The binder covers a two-part surface on its target, a DUF4085 family protein from Viridibacillus. One part is helical and mixes aromatic with charged side chains; the other consists of loops and strands bearing several acidic groups.

Target sequence: MKYFTKQWFEENQLSNYLFFLVTMVDWEEEKAYYREYGIDLEQERKMELQRDREKLLRFLPEEFHPFVLDGSIIAGSPNDNLRNLAKIWLEHFDALSNEKFERCAADFISAKSKLPKAVNDLFVDSFHDAIIQTIERNADHTCTIKLNLENTYHENDMLIITFTGVSEFTSTASVGNGSWWLYEEVSIVEGGFRLNVLFDSPLAEFTIVAKDVVIESKQ

Starting minibinder, 88 residues: GYRLEIPVIREELAGREYAITIVRVNFVLPDGRRPSLLIEHRGEIPPKKIKNVKEIAEEYARTGDAEKFIDDLRELFRSSQPRIALVQ

All structures and binding outcomes here are computed, not measured. Each design makes substitutions in the parent, the best binder so far, and is compared with it.

## Design 1: p.Lys48Arg and p.Arg74Val

Binder Lys48 hydrogen-bonds to the target backbone at Leu149, His154 and Asn156, touches Glu150 and forms a salt bridge with Asp157. Binder Arg74 lies against the like-charged target Arg51.

This variant is predicted to underperform the parent in binding. Arg48 keeps target Glu150 and Asp157 but bonds to the backbone only at Glu155, while Val74 makes no lasting contact. Arginine may fit the loop less well, though either substitution could be responsible.

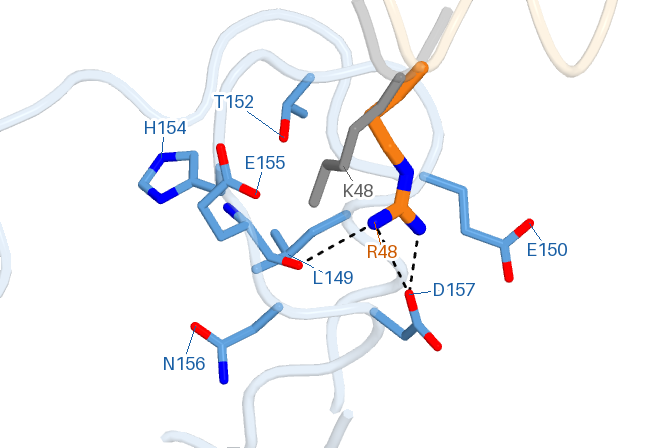
Binder p.Lys48Arg (old side chain gray, new orange) with target residues in blue, including Leu149, Glu155 and Asp157. Dashes in these pictures mark polar contacts in a single prediction; some don't hold up in repeat predictions, and the text doesn't count them.

## Design 2: p.Glu44Ile

Binder Glu44, in a loop, only grazes target Tyr153. With isoleucine, the predicted hold is far looser. No reliable binding arrangement emerges, and so slight a contact does not explain the loss.

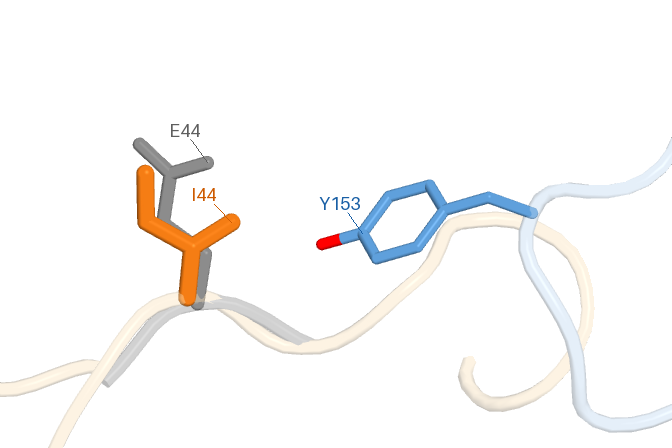
Binder p.Glu44Ile beside target Tyr153.

## Design 3: p.Pro46Lys and p.Pro47Thr

These prolines lead into the binder's first helix. Both rest on target Tyr153, and Pro46 also meets target Thr152.

Judged against the parent, the pair confers greatly diminished predicted binding, with no dependable placement. Proline restricts the backbone, so both shape and packing may suffer.

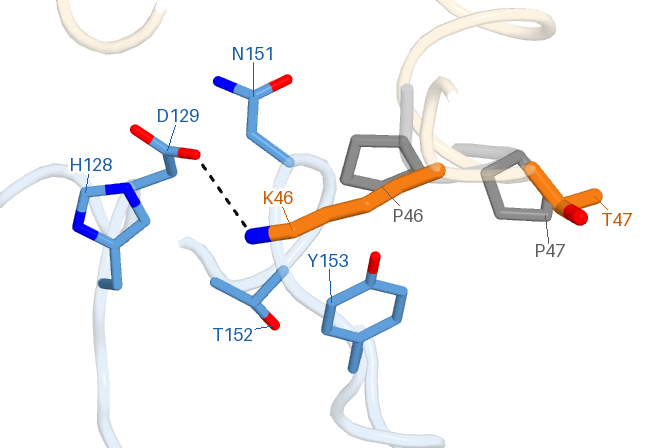
Binder p.Pro46Lys and p.Pro47Thr near target Thr152 and Tyr153.

## Design 4: p.Pro46Thr

Only binder Pro46, the neighbor of target Thr152 and Tyr153, changes here. The variant falls far short of the parent in modelled binding. Its placement is uncertain even with Pro47 intact, suggesting that the rigid ring at position 46 matters in itself.

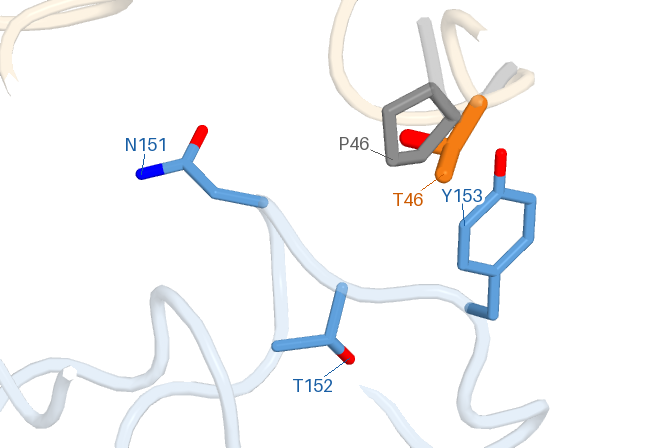
Binder p.Pro46Thr, overlaid on the parent's pose, with target Asn151, Thr152 and Tyr153.

## Design 5: p.Lys48Gln

Glutamine replaces the lysine that links target Asp157 and the nearby loop backbone. The computed hold becomes much looser, and no convincing complex forms. A neutral amide probably cannot replace an ammonium group that serves both backbone carbonyls and a carboxylate.

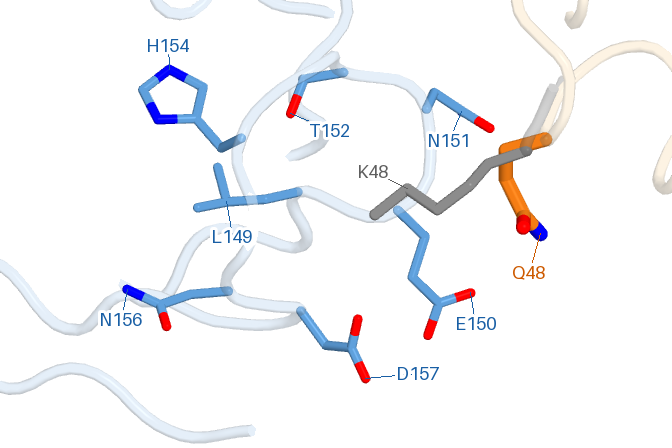
Binder p.Lys48Gln with target Leu149, His154, Asn156 and Asp157.

## Design 6: p.Arg42Leu

Arg42, on the binder's fourth strand, hydrogen-bonds to target Asn16, leans on Phe19 and pairs with Asp94.

Relative to the parent, leucine confers diminished predicted binding. It touches target Asn16, Phe19 and Phe20, but this packing apparently cannot repay the lost polar bonds.

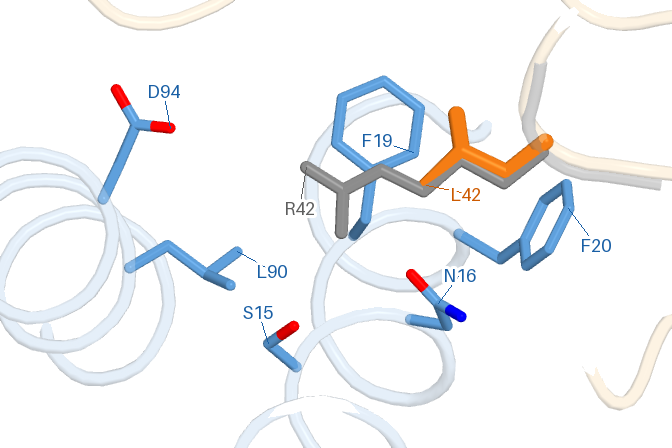
Binder p.Arg42Leu among target Asn16, Phe19, Phe20 and Asp94.

## Design 7: p.Tyr18Arg and p.Ser79Glu

Tyr18, on the binder's third strand, covers target Phe19 and Thr23; binder loop residue Ser79 hydrogen-bonds to target Asp129.

This binder is expected to bind less well than the parent. It sits differently, with Arg18 pairing with target Glu44 and Glu79 lacking a steady partner. Lost aromatic packing and repulsion from target Asp129 are both plausible causes.

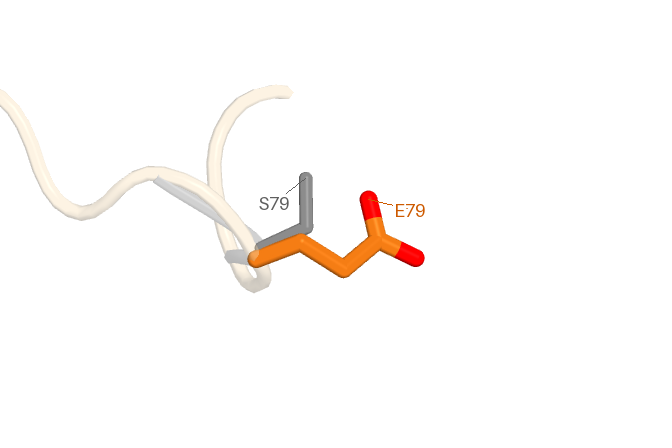
Binder p.Ser79Glu, with the parent overlaid on the new pose and no target residue close enough to draw.

## Design 8: p.Tyr18Val and p.Arg83Asp

Binder Tyr18 lies on target Phe19 and Thr23. Arg83, on the binder's fifth strand, pairs with target Glu48 and touches Phe20 and the like-charged Arg45.

The predicted grip is far looser. With no trustworthy placement, the cost cannot be divided between the smaller side chain and the reversed charge.

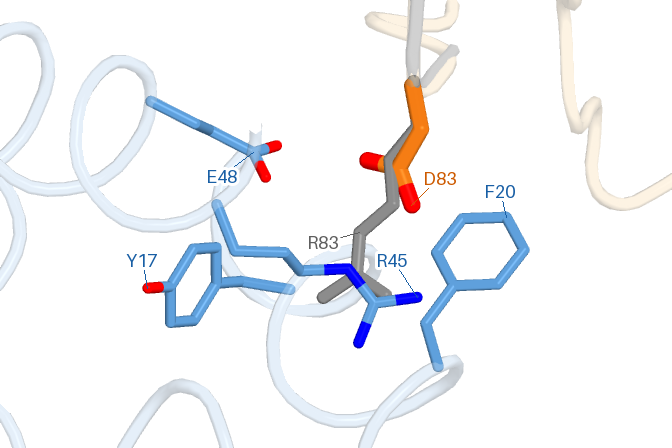
Binder p.Arg83Asp, overlaid on the parent's pose, with target Phe20, Arg45 and Glu48.

## Design 9: p.Lys49Val and p.Arg83Asp

Lys49, in the binder's first helix, pairs with target Asp129 and touches Asn151, while binder Arg83 pairs with target Glu48.

Against the parent, these substitutions diminish computed binding. In an altered pose, Asp83 meets target Phe20 and pairs with Arg45, but Val49 has no stable contact. The new salt bridge seems insufficient to replace those lost.

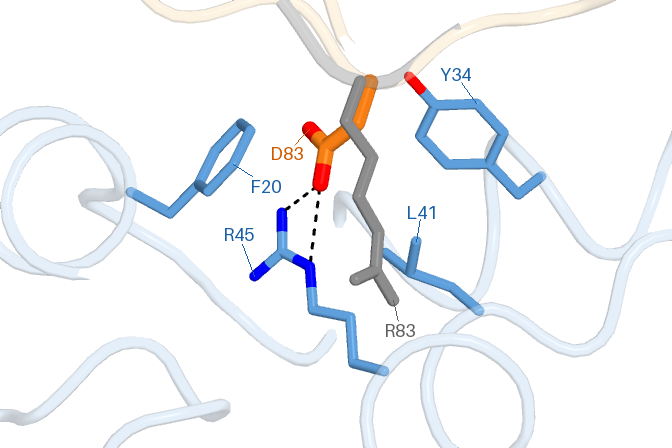
Binder p.Arg83Asp near target Phe20 and Arg45, with the parent overlaid on the new pose.

## Design 10: p.Ala14Phe

Binder Ala14, in a loop, touches only target Glu91. Carrying phenylalanine, the binder far outperforms the parent in predicted binding and becomes the new parent.

The ring lies along target Lys87, Leu90, Glu91 and Asp94, probably burying helix surface that a methyl group cannot reach. Even charged side chains offer nonpolar stems for such packing. Nearby, binder Arg16 takes over the salt bridge to target Asp94 from binder Arg42, which gains a hydrogen bond to target Ser15.

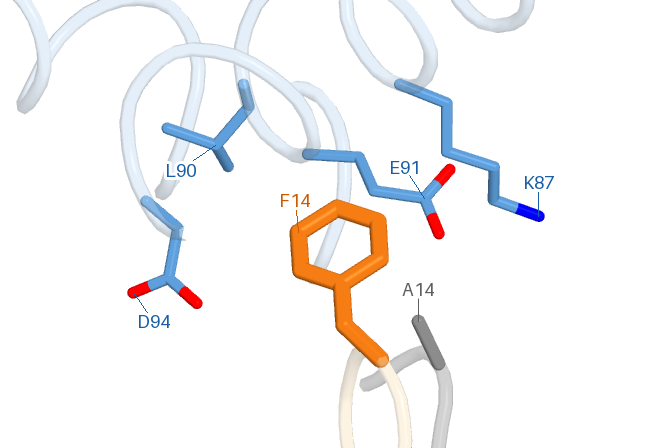
Binder p.Ala14Phe against target Lys87, Leu90, Glu91 and Asp94.

## Design 11: p.Leu13Lys and p.Tyr18Lys

In this parent, binder Leu13 rests on target Phe19 and Val22. Binder Tyr18 also touches target Phe19 and hydrogen-bonds to Asp94.

The modelled hold is much looser. Neither lysine finds a steady partner, binder Phe14 leaves target Leu90 and Glu91, and target Asp94 switches from binder Arg16 back to Arg42. Charges likely suit this nonpolar patch poorly.

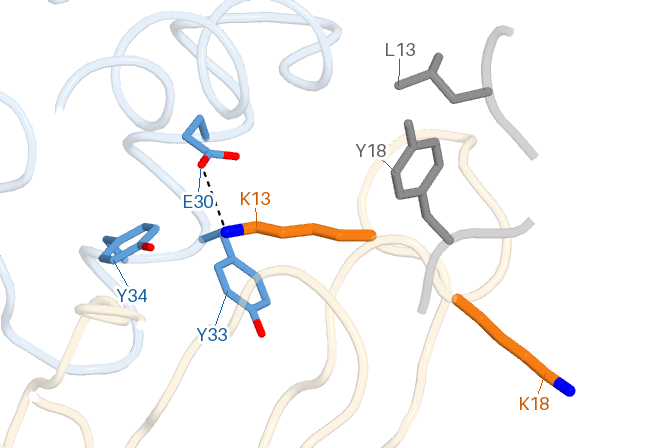
Binder p.Leu13Lys and p.Tyr18Lys with target Glu30, Tyr33 and Tyr34, the parent overlaid on the new pose.

## Design 12: p.Arg42Lys and p.Pro46Ile

Binder Arg42 bonds to target Ser15 and Asn16 and touches Phe19; binder Pro46 rests on target Tyr153.

Compared with the parent, the pair sharply reduces predicted binding. The binder shifts, Lys42 pairs with target Glu44, and Ile46 makes no lasting contact. Both positions were sensitive when changed alone, so both may contribute.

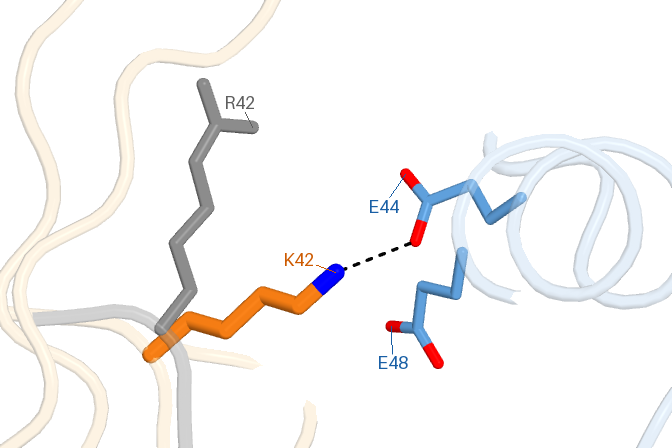
Binder p.Arg42Lys near target Glu44 and Glu48, with the parent overlaid on the new pose.

## Design 13: p.Arg78Phe

Binder loop residue Arg78 lies against target Trp180, pairs with Asp200 and hydrogen-bonds to Ser201, while its backbone bonds to target Gln13.

This variant is predicted to trail the parent badly in binding. Phe78 still touches target Trp180 and Asp200 but makes none of the polar bonds, suggesting that bulk alone is insufficient.

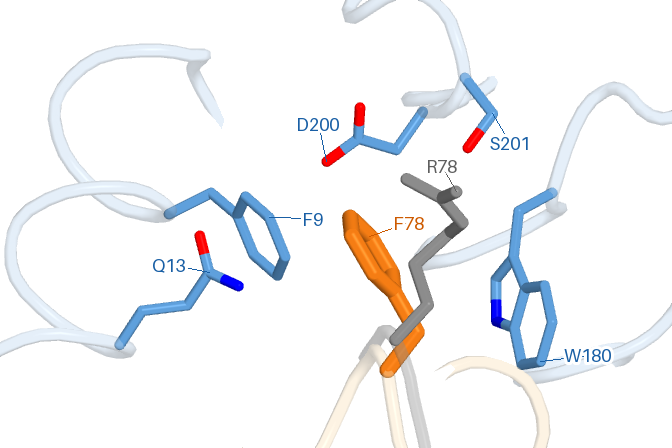
Binder p.Arg78Phe with target Gln13, Trp180, Asp200 and Ser201.

## Design 14: p.Arg78Ser

The same arginine, which spans target Trp180, Asp200 and Ser201, now becomes serine. The expected hold is far looser. The binder repositions and Ser78 has no regular partner. Taken with the phenylalanine variant, this implies a need for both reach and positive charge.

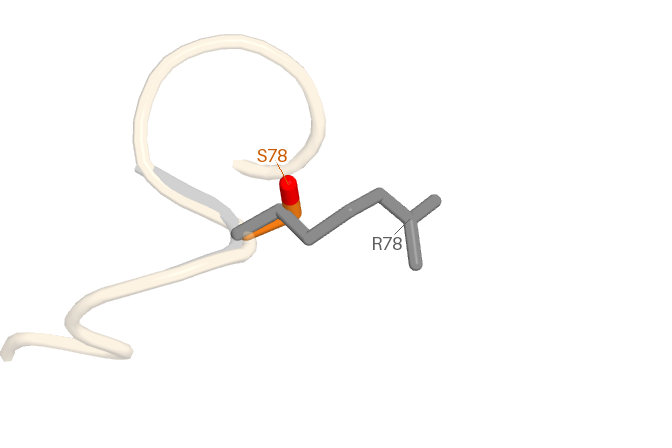
Binder p.Arg78Ser, with the parent overlaid on the new pose and no target residue within drawing range.

## Design 15: p.Leu38Ile and p.Glu40Lys

On the binder's fourth strand, Leu38 touches target Tyr34 and Ile39. Binder Glu40 contacts target Phe20, bonds to Tyr34 and pairs with Arg45, but sits near the like-charged Glu30.

Judged against the parent, the pair confers improved predicted binding and is carried forward. Ile38 adds target Tyr37 to its contacts, and Lys40 keeps target Phe20 while pairing with Glu30. Turning repulsion into attraction may outweigh the lost bonds, though the added packing could also account for the gain.

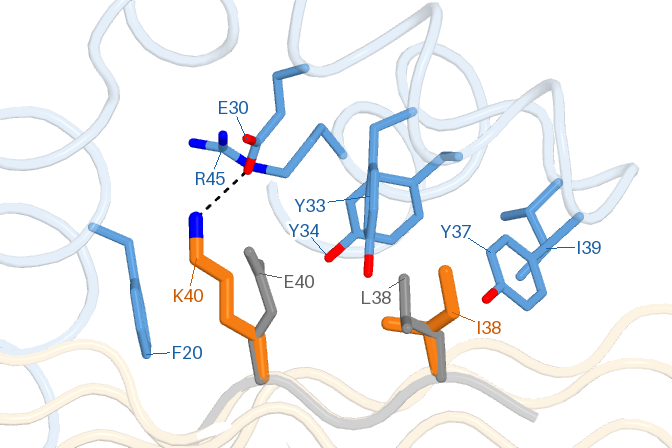
Binder p.Leu38Ile and p.Glu40Lys with target Phe20, Glu30, Tyr34, Tyr37 and Ile39.

## Design 16: p.Arg24Val and p.Val87Ser

Arg24, on the binder's third strand, hydrogen-bonds to target Tyr33 and Tyr37. Val87, near the binder's end, touches target Gly38 and Ile39.

This binder outperforms the parent in computed binding, and both substitutions are kept. Val24 retains packing against target Tyr37, while Ser87 bonds to that residue's backbone and still touches target Gly38. Binder Arg16 also gains contact with target Asn98. Valine's preference for strands or the new hydrogen bond may help, but neither substitution is tested alone.

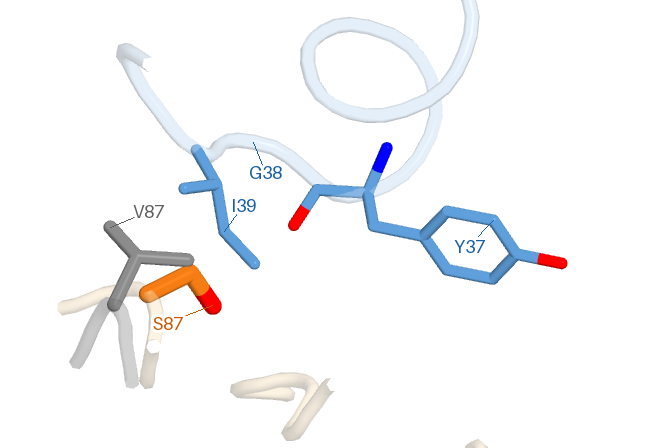
Binder p.Val87Ser beside target Tyr37, Gly38 and Ile39.

## What the predictions favor

Design 16 is the best overall, with far stronger predicted binding than the start. It carries p.Ala14Phe, p.Arg24Val, p.Leu38Ile, p.Glu40Lys and p.Val87Ser.

Final sequence: GYRLEIPVIREELFGREYAITIVVVNFVLPDGRRPSLIIKHRGEIPPKKIKNVKEIAEEYARTGDAEKFIDDLRELFRSSQPRIALSQ

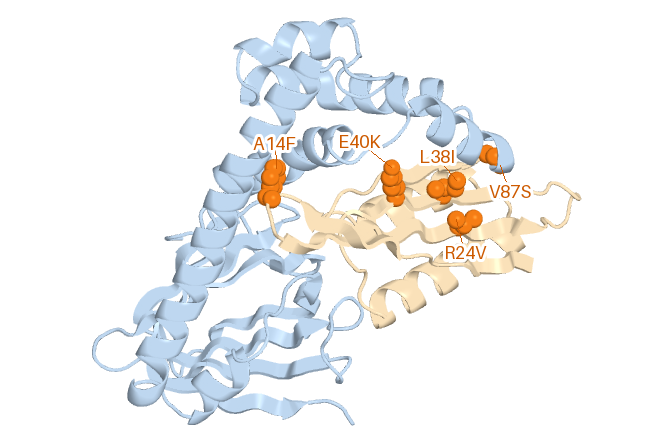
The final complex, with the target pale blue, the binder pale orange and side chains differing from the start as orange spheres.

On the target's helices, the predictions favor a large aromatic side chain at binder position 14 and nonpolar cover for target Phe19 from binder Leu13 and Tyr18. Around target Glu30 and Tyr37, they favor binder Ile38 with a positive Lys40, and a compact Val24 with a hydrogen-bonding Ser87, each supported only as a pair.

The polar sites appear selective: they favor binder Arg42 at target Ser15 and Asn16, binder Lys48 at the target loop around Asp157, and binder Arg78 at target Trp180 and Asp200. Binder Pro46 and Glu44 are also best retained near target Tyr153. The predictions argue against placing charges on the nonpolar patch, trading these polar bonds for packing alone, or assuming that lysine and arginine are interchangeable.